The surface covered by this antibody is a helical face of the target, crossed by loops and dense in charge, with arginines and acidic residues set among small and greasy ones. The target is a type II secretion system F family protein from an Armatimonadota bacterium, and the chain used may be one domain of it. Structures and outcomes alike were computed, not measured: the effect of each change was inferred from how a structure prediction model judged the interface.

Target sequence: MTVSPTELDDFTRAFSSRVDSGESLTAVLGTLATTATNPTLSQAAADLVNDLRGGATLSQGMAKHPSVFDDEYRTVIRRGEATGRLDDALRILA

Starting antibody, heavy-chain and light-chain variable domains: VH: EVKLVESGGGLVKPGGSLKLSCAASGFDISNNYISWVRQTPEKRLEWVATIFGDRESLYSLDSVKGRFTFFRDNARNTLYLQMSSLRSEDTAMYFCSRYDSSSGKDYWGQGTLVTVSS VL: DVLMTQTPLSLPVGLGDQASISCRSSQSVSDILDLLFMEWYLQKPGQSPKLLIYKASERASGVPDRFSGSGSGTDFTLKISRVEAEDLGVYYCFQGSDDQNTFGGGTKLEIK

The two are predicted to dock like this:
């Protein structure tokens, strides 16, 4: 099922809000996997939890889901990770 | 209170190895990005790495890839930098740092000096 | 890699004067990425660096409003509207918009 721009925006806004509150990355993505109504987005979030636990970066995990997270999205995330400012990266994507 | 303390610096010959520590308090390192930044004798700042997690999930300066490895000890709330194949250009004061979005400011340790000299 | 060129290398000023420090990057990625990951740091004598400005123009917590950042594209400026003795140190710009994060070469602010 295709992920609409609105669905991705809602997902990203929720992601950003929870990261801002100080929740761990895997906890946030785990919650988003259960609350996302689009099954493609729900599965992508669950896969990201597994990727992070396996030692991949968030941007590396997102690269496995290019129909959800395009090149621009992943570039912003990669720079946020590399600078330690993932929260700012998520805010700009929202 | 958020605090970072680096240790383990010293004098080492080219080709040698050294292990640096970044001990954290006031926050849990297990779910935070931590950066290493070094300052050369000429006072230039160089970003070295940003690390998340306790595996190879990191971004690092190309010139240190394969020579520097990073790992965490979550029980001690400490990040380690294992340096090997050290070169004279690795001579620097090594800092660890963390940006805290909730406080809106960064935190740095005082640094630990690494000198690579024959 | 993106090279960051700071000018001037040394800036002697009188107390109460305005100061202006320039940083130029060798390339632009996009307006959003350039602004989002452009930062300024201050290292006071004997201290560690501290974040001063992030997202090109946003002051970090506790930074006085006499500090302001501006710019776009490849050209960025840090201004201090009224220099105080506590502002002494070396100022560094920083760009994280490419795979290799880079600092500028530094500008030493000196009180004459």
């Amino acid at each position: 099922m295709t992920v609409s721009p609105t669905e991705l925006d809602d997902f990203t806004r929720a992601f950003s809000s929870r990261v801002d509150s100080g929740e761990s990355l895997t906890a946030v993505l785990g919650t988003l996997a259960t609350t996302a109504t689009n099954p493609t987005l729900s599965q992508a979030a669950a896969d990201l939890v597994n990727d992070l636990r396996g030692g991949a970066t968030l941007s590396q995990g997102m690269a496995k889901h290019p129909s959800v997270f395009d090149d621009e999205y992943r570039t912003v995330i990669r720079r946020g990770e590399a600078t330690g400012r993932l929260d700012d990266a998520l805010r700009i994507l929202a | 209170e958020v605090k970072l303390v680096e240790s383990g610096g010293g004098l080492v010959k080219p080709g040698g190895s050294l292990k640096l520590s970044c001990a954290a308090s006031g926050f849990d390192i297990s779910n935070n990005y931590i950066s290493w930044v070094r300052q050369t004798p000429e006072k230039r700042l160089e970003w070295v790495a940003t690390i998340f997690g306790d595996r190879e999930s990191l971004y690092s300066l190309d010139s240190v890839k394969g020579r520097f490895t990073f790992f965490r000890d979550n029980a001690r709330n400490t990040l380690y930098l294992q340096m090997s194949s050290l070169r004279s250009e690795d001579t620097a004061m090594y800092f660890c740092s963390r940006y805290d979005s909730s406080s809106g400011k960064d935190y740095w340790g005082q640094g630990t000096l690494v000198t690579v000299s024959s | 890699d993106v090279l960051m060129t700071q000018t001037p290398l040394s800036l002697p000023v009188g107390l109460g004067d305005q100061a202006s420090i320039s940083c130029r990057s060798s390339q632009s990625v996009s307006d959003i990425l350039d602004l989002l990951f452009m930062e300024w740091y201050l290292q006071k004598p004997g201290q560690s660096p501290k974040l001063l400005i992030y997202k090109a123009s946003e002051r970090a917590s506790g930074v006085p409003d006499r500090f302001s950042g501006s710019g776009s594209g490849t050209d960025f400026t840090l201004k201090i509207s009224r220099v105080e003795a506590e502002d002494l140190g070396v100022y560094y710009c920083f760009q994280g918009s490419d795979d290799q994060n880079t600092f500028g070469g530094g500008t030493k602010l000196e009180i004459k």

Residues are numbered sequentially along each chain. In the starting model, the heavy chain covered target S24 and L25, the loop around G55, and the stretch from E81 to D87. Heavy-chain Y33 and Y59 both hydrogen-bonded to target E81. The light chain lay over R78, R79, T83, R85, D88 and I92. Its acidic residues E39 and D99 formed salt bridges with target arginines, and its K55 paired with target D88.

## Trial 1: heavy-chain Y59->M, light-chain E39->R

The first mutant changed Y59 in CDR-H2 and E39 in CDR-L1. Predicted binding was reduced, and the incumbent stayed. Y59 had hydrogen-bonded to target S59 and E81 and packed against R78, E81 and A82; M59 kept only the A82 contact. E39 had formed a salt bridge with target R85, whereas R39 bonded to T83 and lay against R85. Putting a positive charge beside that arginine probably hurt, but the two changes were not separated.

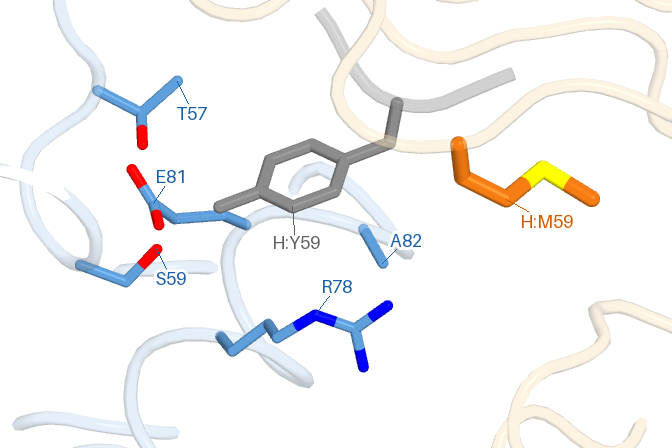
Heavy-chain Y59->M near target S59, R78, E81 and A82, with the old side chain in gray, the new one in orange and the target's residues in blue. Each close-up shows one of several predicted models, with close polar atoms joined by dashes; the text goes by what most predictions agree on, which may be fewer bonds.

## Trial 2: heavy-chain Y33->W

This mutant changed Y33 in CDR-H1, over the target's E81 to L86 stretch. The change was predicted to weaken binding by a large margin, so it was dropped. Y33 had hydrogen-bonded to E81 and packed on E81, G84 and L86. W33 still packed on G84 and L86 but lost E81 altogether. A likely reason is the missing tyrosine hydroxyl, since the larger ring did not make up for the lost polar contact.

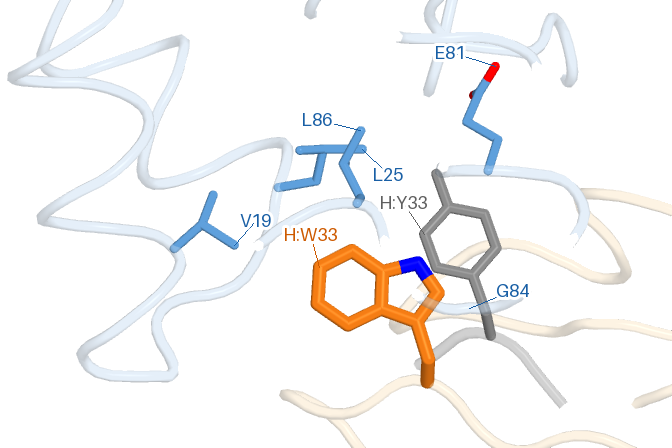
Heavy-chain Y33->W near target E81, G84 and L86.

## Trial 3: light-chain G96->N, light-chain N101->H

Both changes fell in CDR-L3, above target R79 and A82. The modelled interaction became much weaker, and the incumbent was kept. G96 had hydrogen-bonded to R79 through its own backbone, while the N101 side chain had bonded to R79 and to the backbone of A82. N96 and H101 merely packed on T83. Losing those polar links plausibly cost the mutant, though the share of each change is unknown.

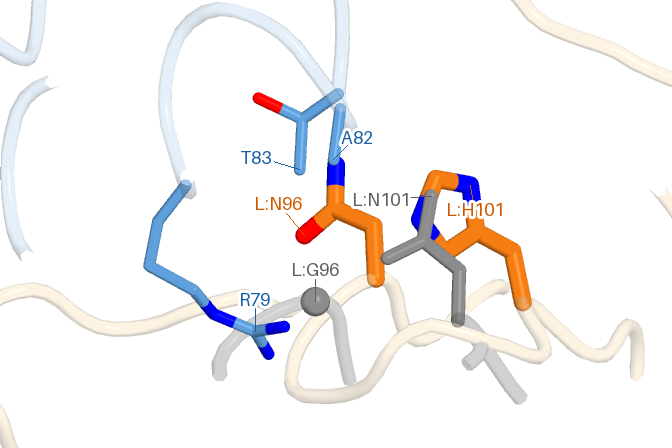
Light-chain G96->N and N101->H near target R79, A82 and T83.

## Trial 4: heavy-chain Y99->R, light-chain I32->V

Here Y99 in CDR-H3 and I32 in CDR-L1 were changed together. Predicted binding was again greatly reduced, and neither change was carried forward. Y99 had packed on target R85; R99 still touched it, but with a like charge. V32 lost the contact I32 had made with I92. Loss of the aromatic ring at position 99 may have contributed, but the pairing leaves the cause open.

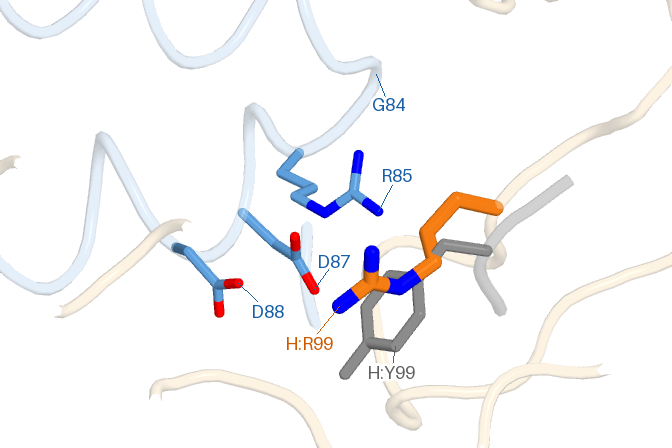
Heavy-chain Y99->R near target R85, D87 and D88.

## Trial 5: heavy-chain R55->N, heavy-chain L58->A

Two CDR-H2 residues near the target's G55 loop were changed. This mutant was predicted to bind better and became the new incumbent, carrying both changes. The contacts do not explain the gain: N55 packed on target G55 just as R55 had, and L58 had only grazed T57, a touch that A58 lost. Light-chain D98 also lost its backbone hydrogen bond to R79. Credit belongs to the pair.

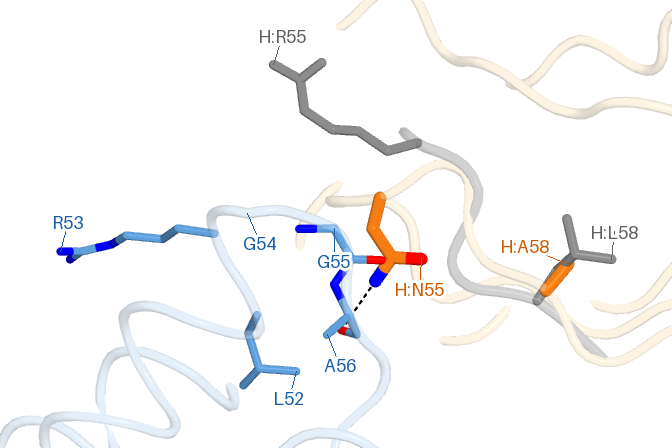
Heavy-chain R55->N and L58->A near target L52, G55 and A56.

## Trial 6: heavy-chain Y33->L, heavy-chain S101->Y

Position 33 was changed again, this time with S101 in CDR-H3. The modelled interaction weakened sharply, and the incumbent stood. L33 still packed on target E81 and G84 but lost the hydrogen bond to E81 and the contact with L86. Y101 kept D87 and added V19. As with W33, the absent hydroxyl is a plausible reason, though S101->Y may have played a part.

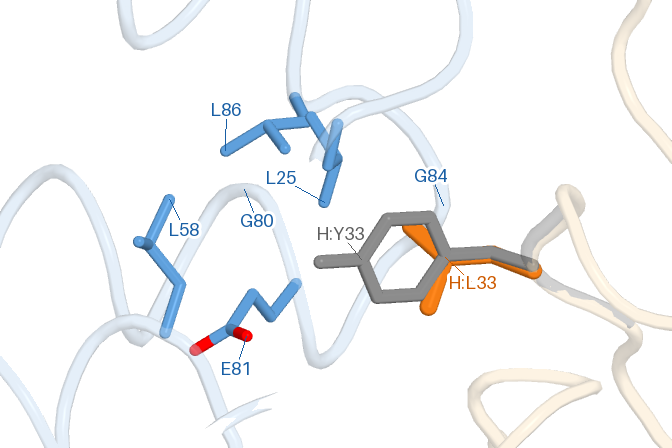
Heavy-chain Y33->L near target E81, G84 and L86.

## Trial 7: heavy-chain E56->S

E56 sits in CDR-H2, beside the changed N55. Predicted binding was essentially unchanged, and the incumbent was retained. Neither E56 nor S56 held a steady contact with the target in these models, which is consistent with the flat result.

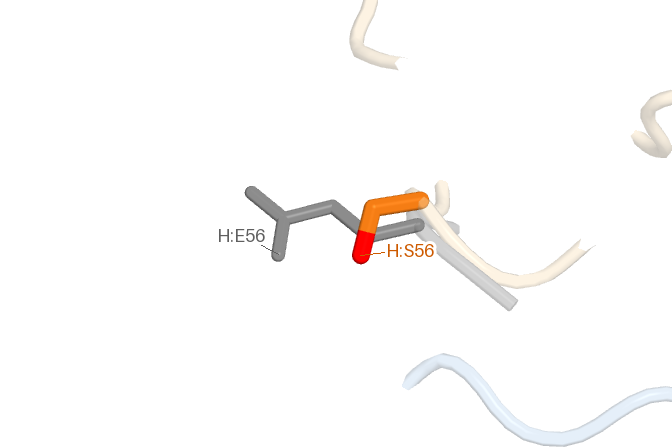
Heavy-chain E56->S, with no target residue close enough to be drawn.

## Trial 8: light-chain F37->L, light-chain G96->R

This mutant combined a CDR-L1 change with a second test of G96 in CDR-L3. It was predicted to bind far less well, and both changes were discarded. F37 had packed on target R79, G80, T83 and R85, and G96 had lightly touched R79 and T83. The model could not place L37 or R96 with confidence. A side chain at 96, where glycine has none, may have crowded the site, but the effect of F37->L cannot be separated.

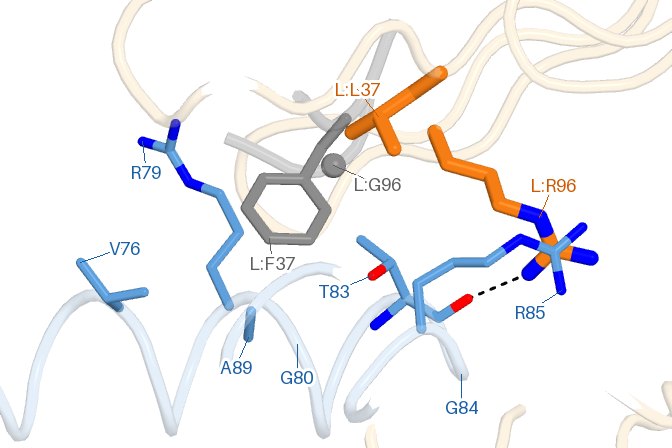
Light-chain F37->L and G96->R near target R79, G80, T83 and R85.

## Trial 9: heavy-chain Y99->S

Position 99 in CDR-H3 was now changed alone. The mutant was predicted to bind less well, so Y99 remained. S99 hydrogen-bonded to target R85, but the tyrosine's packing there was gone, and light-chain Y41 lost its own bond to R85. The loss of the broad aromatic ring is the likely reason; one small polar contact did not replace it.

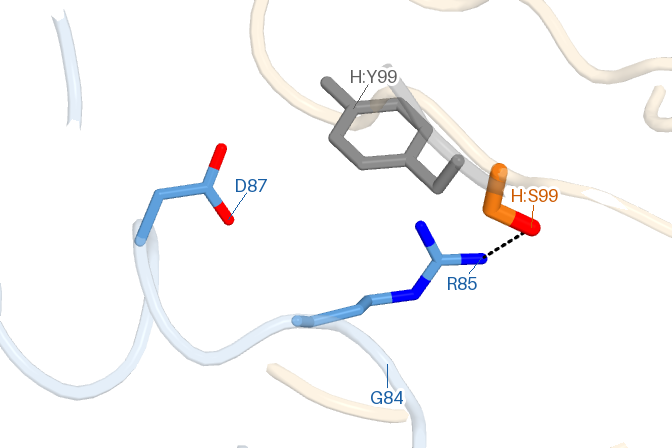
Heavy-chain Y99->S near target R85 and D87.

## Trial 10: heavy-chain N32->Y

N32 lies in CDR-H1, near target G22 to S24. The change was predicted to strengthen binding, and Y32 joined the incumbent. N32 had made no steady contact; Y32 hydrogen-bonded to the backbone of G22. The longer side chain, tipped with a hydroxyl, probably helped by reaching this loop.

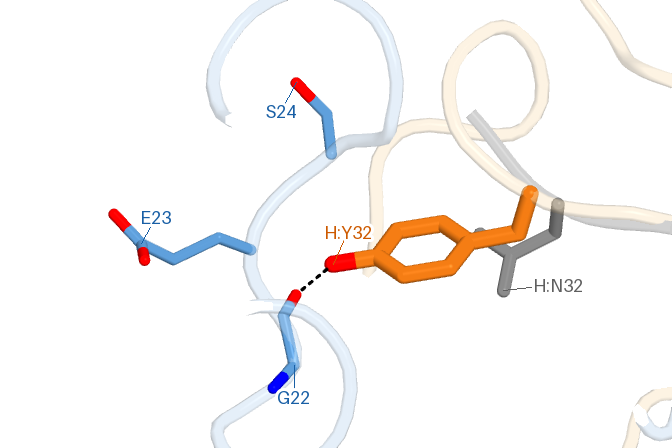
Heavy-chain N32->Y near target G22, E23 and S24.

## Trial 11: light-chain D99->S

D99 sits in CDR-L3, facing target R78. Its replacement brought a large predicted loss of binding, and the incumbent was kept. D99 had formed a salt bridge with R78; S99 made no steady contact. The modelled pose shifted too, and heavy-chain Y32 lost its bond to G22. Removing a negative charge opposite an arginine is the simplest explanation.

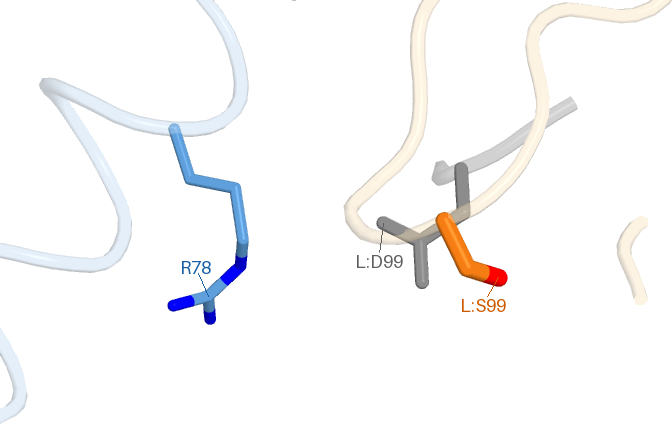
Light-chain D99->S near target R78.

## Trial 12: light-chain I32->F

I32 in CDR-L1 was changed on its own. Predicted binding was reduced, and isoleucine stayed. I32 had packed on target E72, T75 and V76, whereas F32 packed on I92. Elsewhere, heavy-chain Y32 again lost its bond to G22. The bulkier ring may have suited this patch less well, but the contacts do not settle the matter.

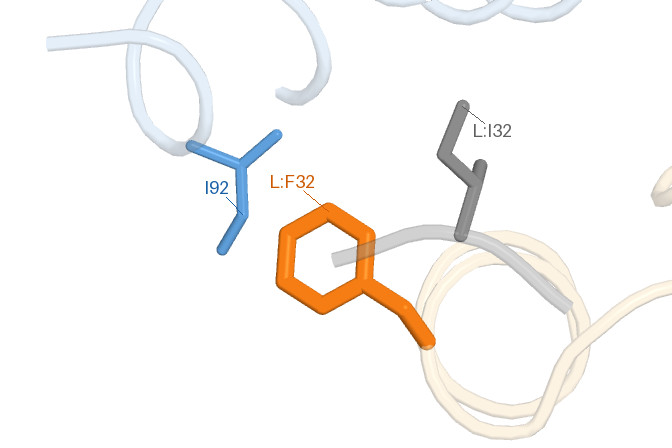
Light-chain I32->F near target I92, with the old binder laid onto the new pose.

## Trial 13: heavy-chain E56->S

The earlier CDR-H2 change was repeated, now with Y32 present. This time the modelled interaction was weaker, and E56 was kept. Neither residue made a steady target contact. Light-chain I32 lost its packing on E72 and T75, but nothing in the contacts shows why S56 should cause that.

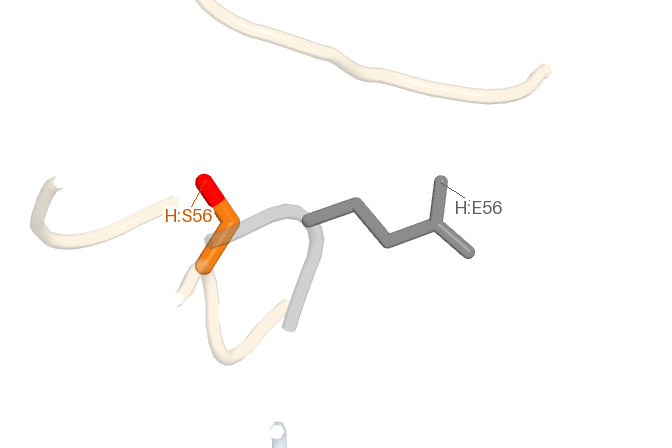
Heavy-chain E56->S, with the old binder laid onto the new pose and no target residue close enough to be drawn.

## Trial 14: heavy-chain F52->Y, heavy-chain D106->R

F52 in CDR-H2 and D106 in CDR-H3 were changed together. Predicted binding was greatly improved, and both changes entered the new incumbent. F52 had packed on target L25; Y52 did so too and added a hydrogen bond to the L25 backbone. D106 had made no steady contact, while R106 bonded to the backbone of T83. The pose shifted: Y32 lost G22, N31 gained it, and Y99 now reached D88. The added polar contacts probably helped, but no test divided the credit.

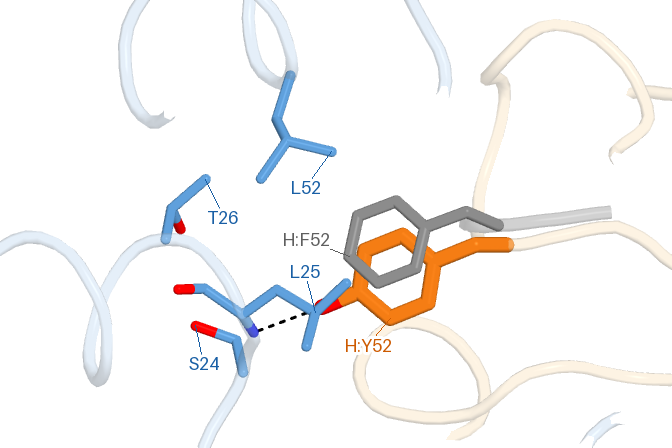
Heavy-chain F52->Y near target S24, L25 and L52.

## Trial 15: light-chain L36->I, light-chain S97->G

One residue in CDR-L1 and one in CDR-L3 were changed. Predicted binding was unchanged, so the incumbent remained. L36 had packed on target I92 and bonded to R85 through its backbone; I36 only brushed R85. S97 and G97 each grazed R79. New I32 contacts with E72, T75 and V76 may have offset the losses.

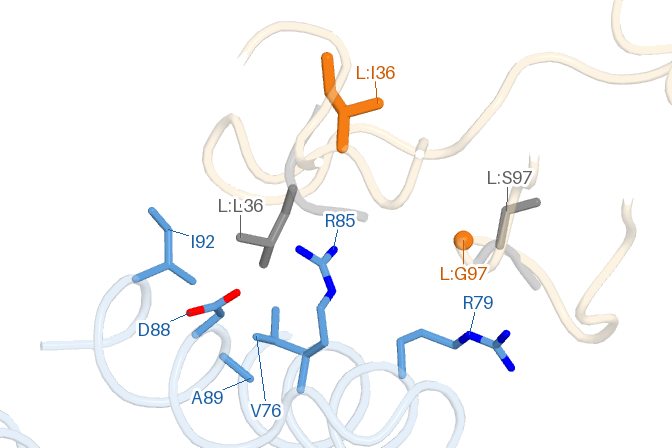
Light-chain L36->I and S97->G near target R79, R85 and I92.

## The final design

The best design overall was the mutant from trial 14. It carried heavy-chain N32->Y, F52->Y, R55->N, L58->A and D106->R with the original light chain, and its predicted binding was far stronger than the starting antibody's.

Final antibody, heavy-chain and light-chain variable domains: VH: EVKLVESGGGLVKPGGSLKLSCAASGFDISNYYISWVRQTPEKRLEWVATIYGDNESAYSLDSVKGRFTFFRDNARNTLYLQMSSLRSEDTAMYFCSRYDSSSGKRYWGQGTLVTVSS VL: DVLMTQTPLSLPVGLGDQASISCRSSQSVSDILDLLFMEWYLQKPGQSPKLLIYKASERASGVPDRFSGSGSGTDFTLKISRVEAEDLGVYYCFQGSDDQNTFGGGTKLEIK

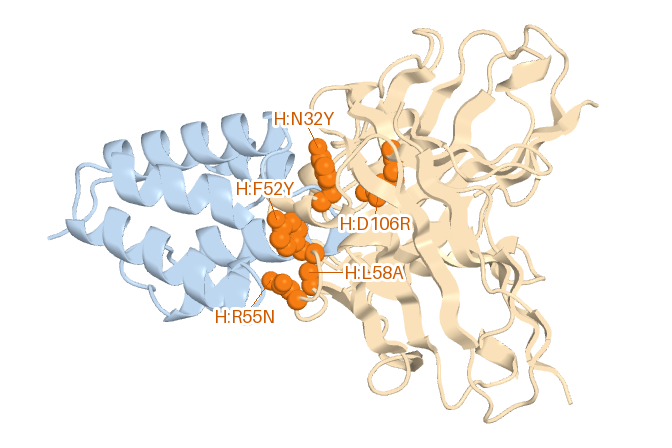
The whole final complex, with the target in pale blue, the binder in pale orange and the side chains that differ from the start as orange spheres.

## What this target wants from a binder

The predictions favored aromatic side chains with a hydroxyl on the heavy chain. Y33 faced E81, and both replacements did much worse, although leucine was tested alongside another change. Y99 covered R85; serine alone was worse, and arginine was much worse in a pair. Y52 reached the L25 backbone, but its gain was shared with R106, which reached T83. Y32 helped when introduced, yet its bond to G22 later passed to N31, so its lasting role is uncertain.

On the light chain, the predictions favored negative charge opposite the target's arginines. D99 facing R78 is the clearest case; E39 facing R85 is supported only by a paired change. Isoleucine at 32 was preferred to phenylalanine. Glycine at 96, N101 and F37 also seem worth keeping, although each was tested only in combination.

What to avoid, then, is positive charge set against R85, loss of the acid opposite R78, and loss of the tyrosines at heavy-chain 33 and 99. L36 and S97 tolerated modest changes as a pair. N55 and A58 were favored together for reasons the contacts do not show. E56 deserves caution: replacing it was neutral in one background and harmful in another, and in the final model it hydrogen-bonded to target Q60.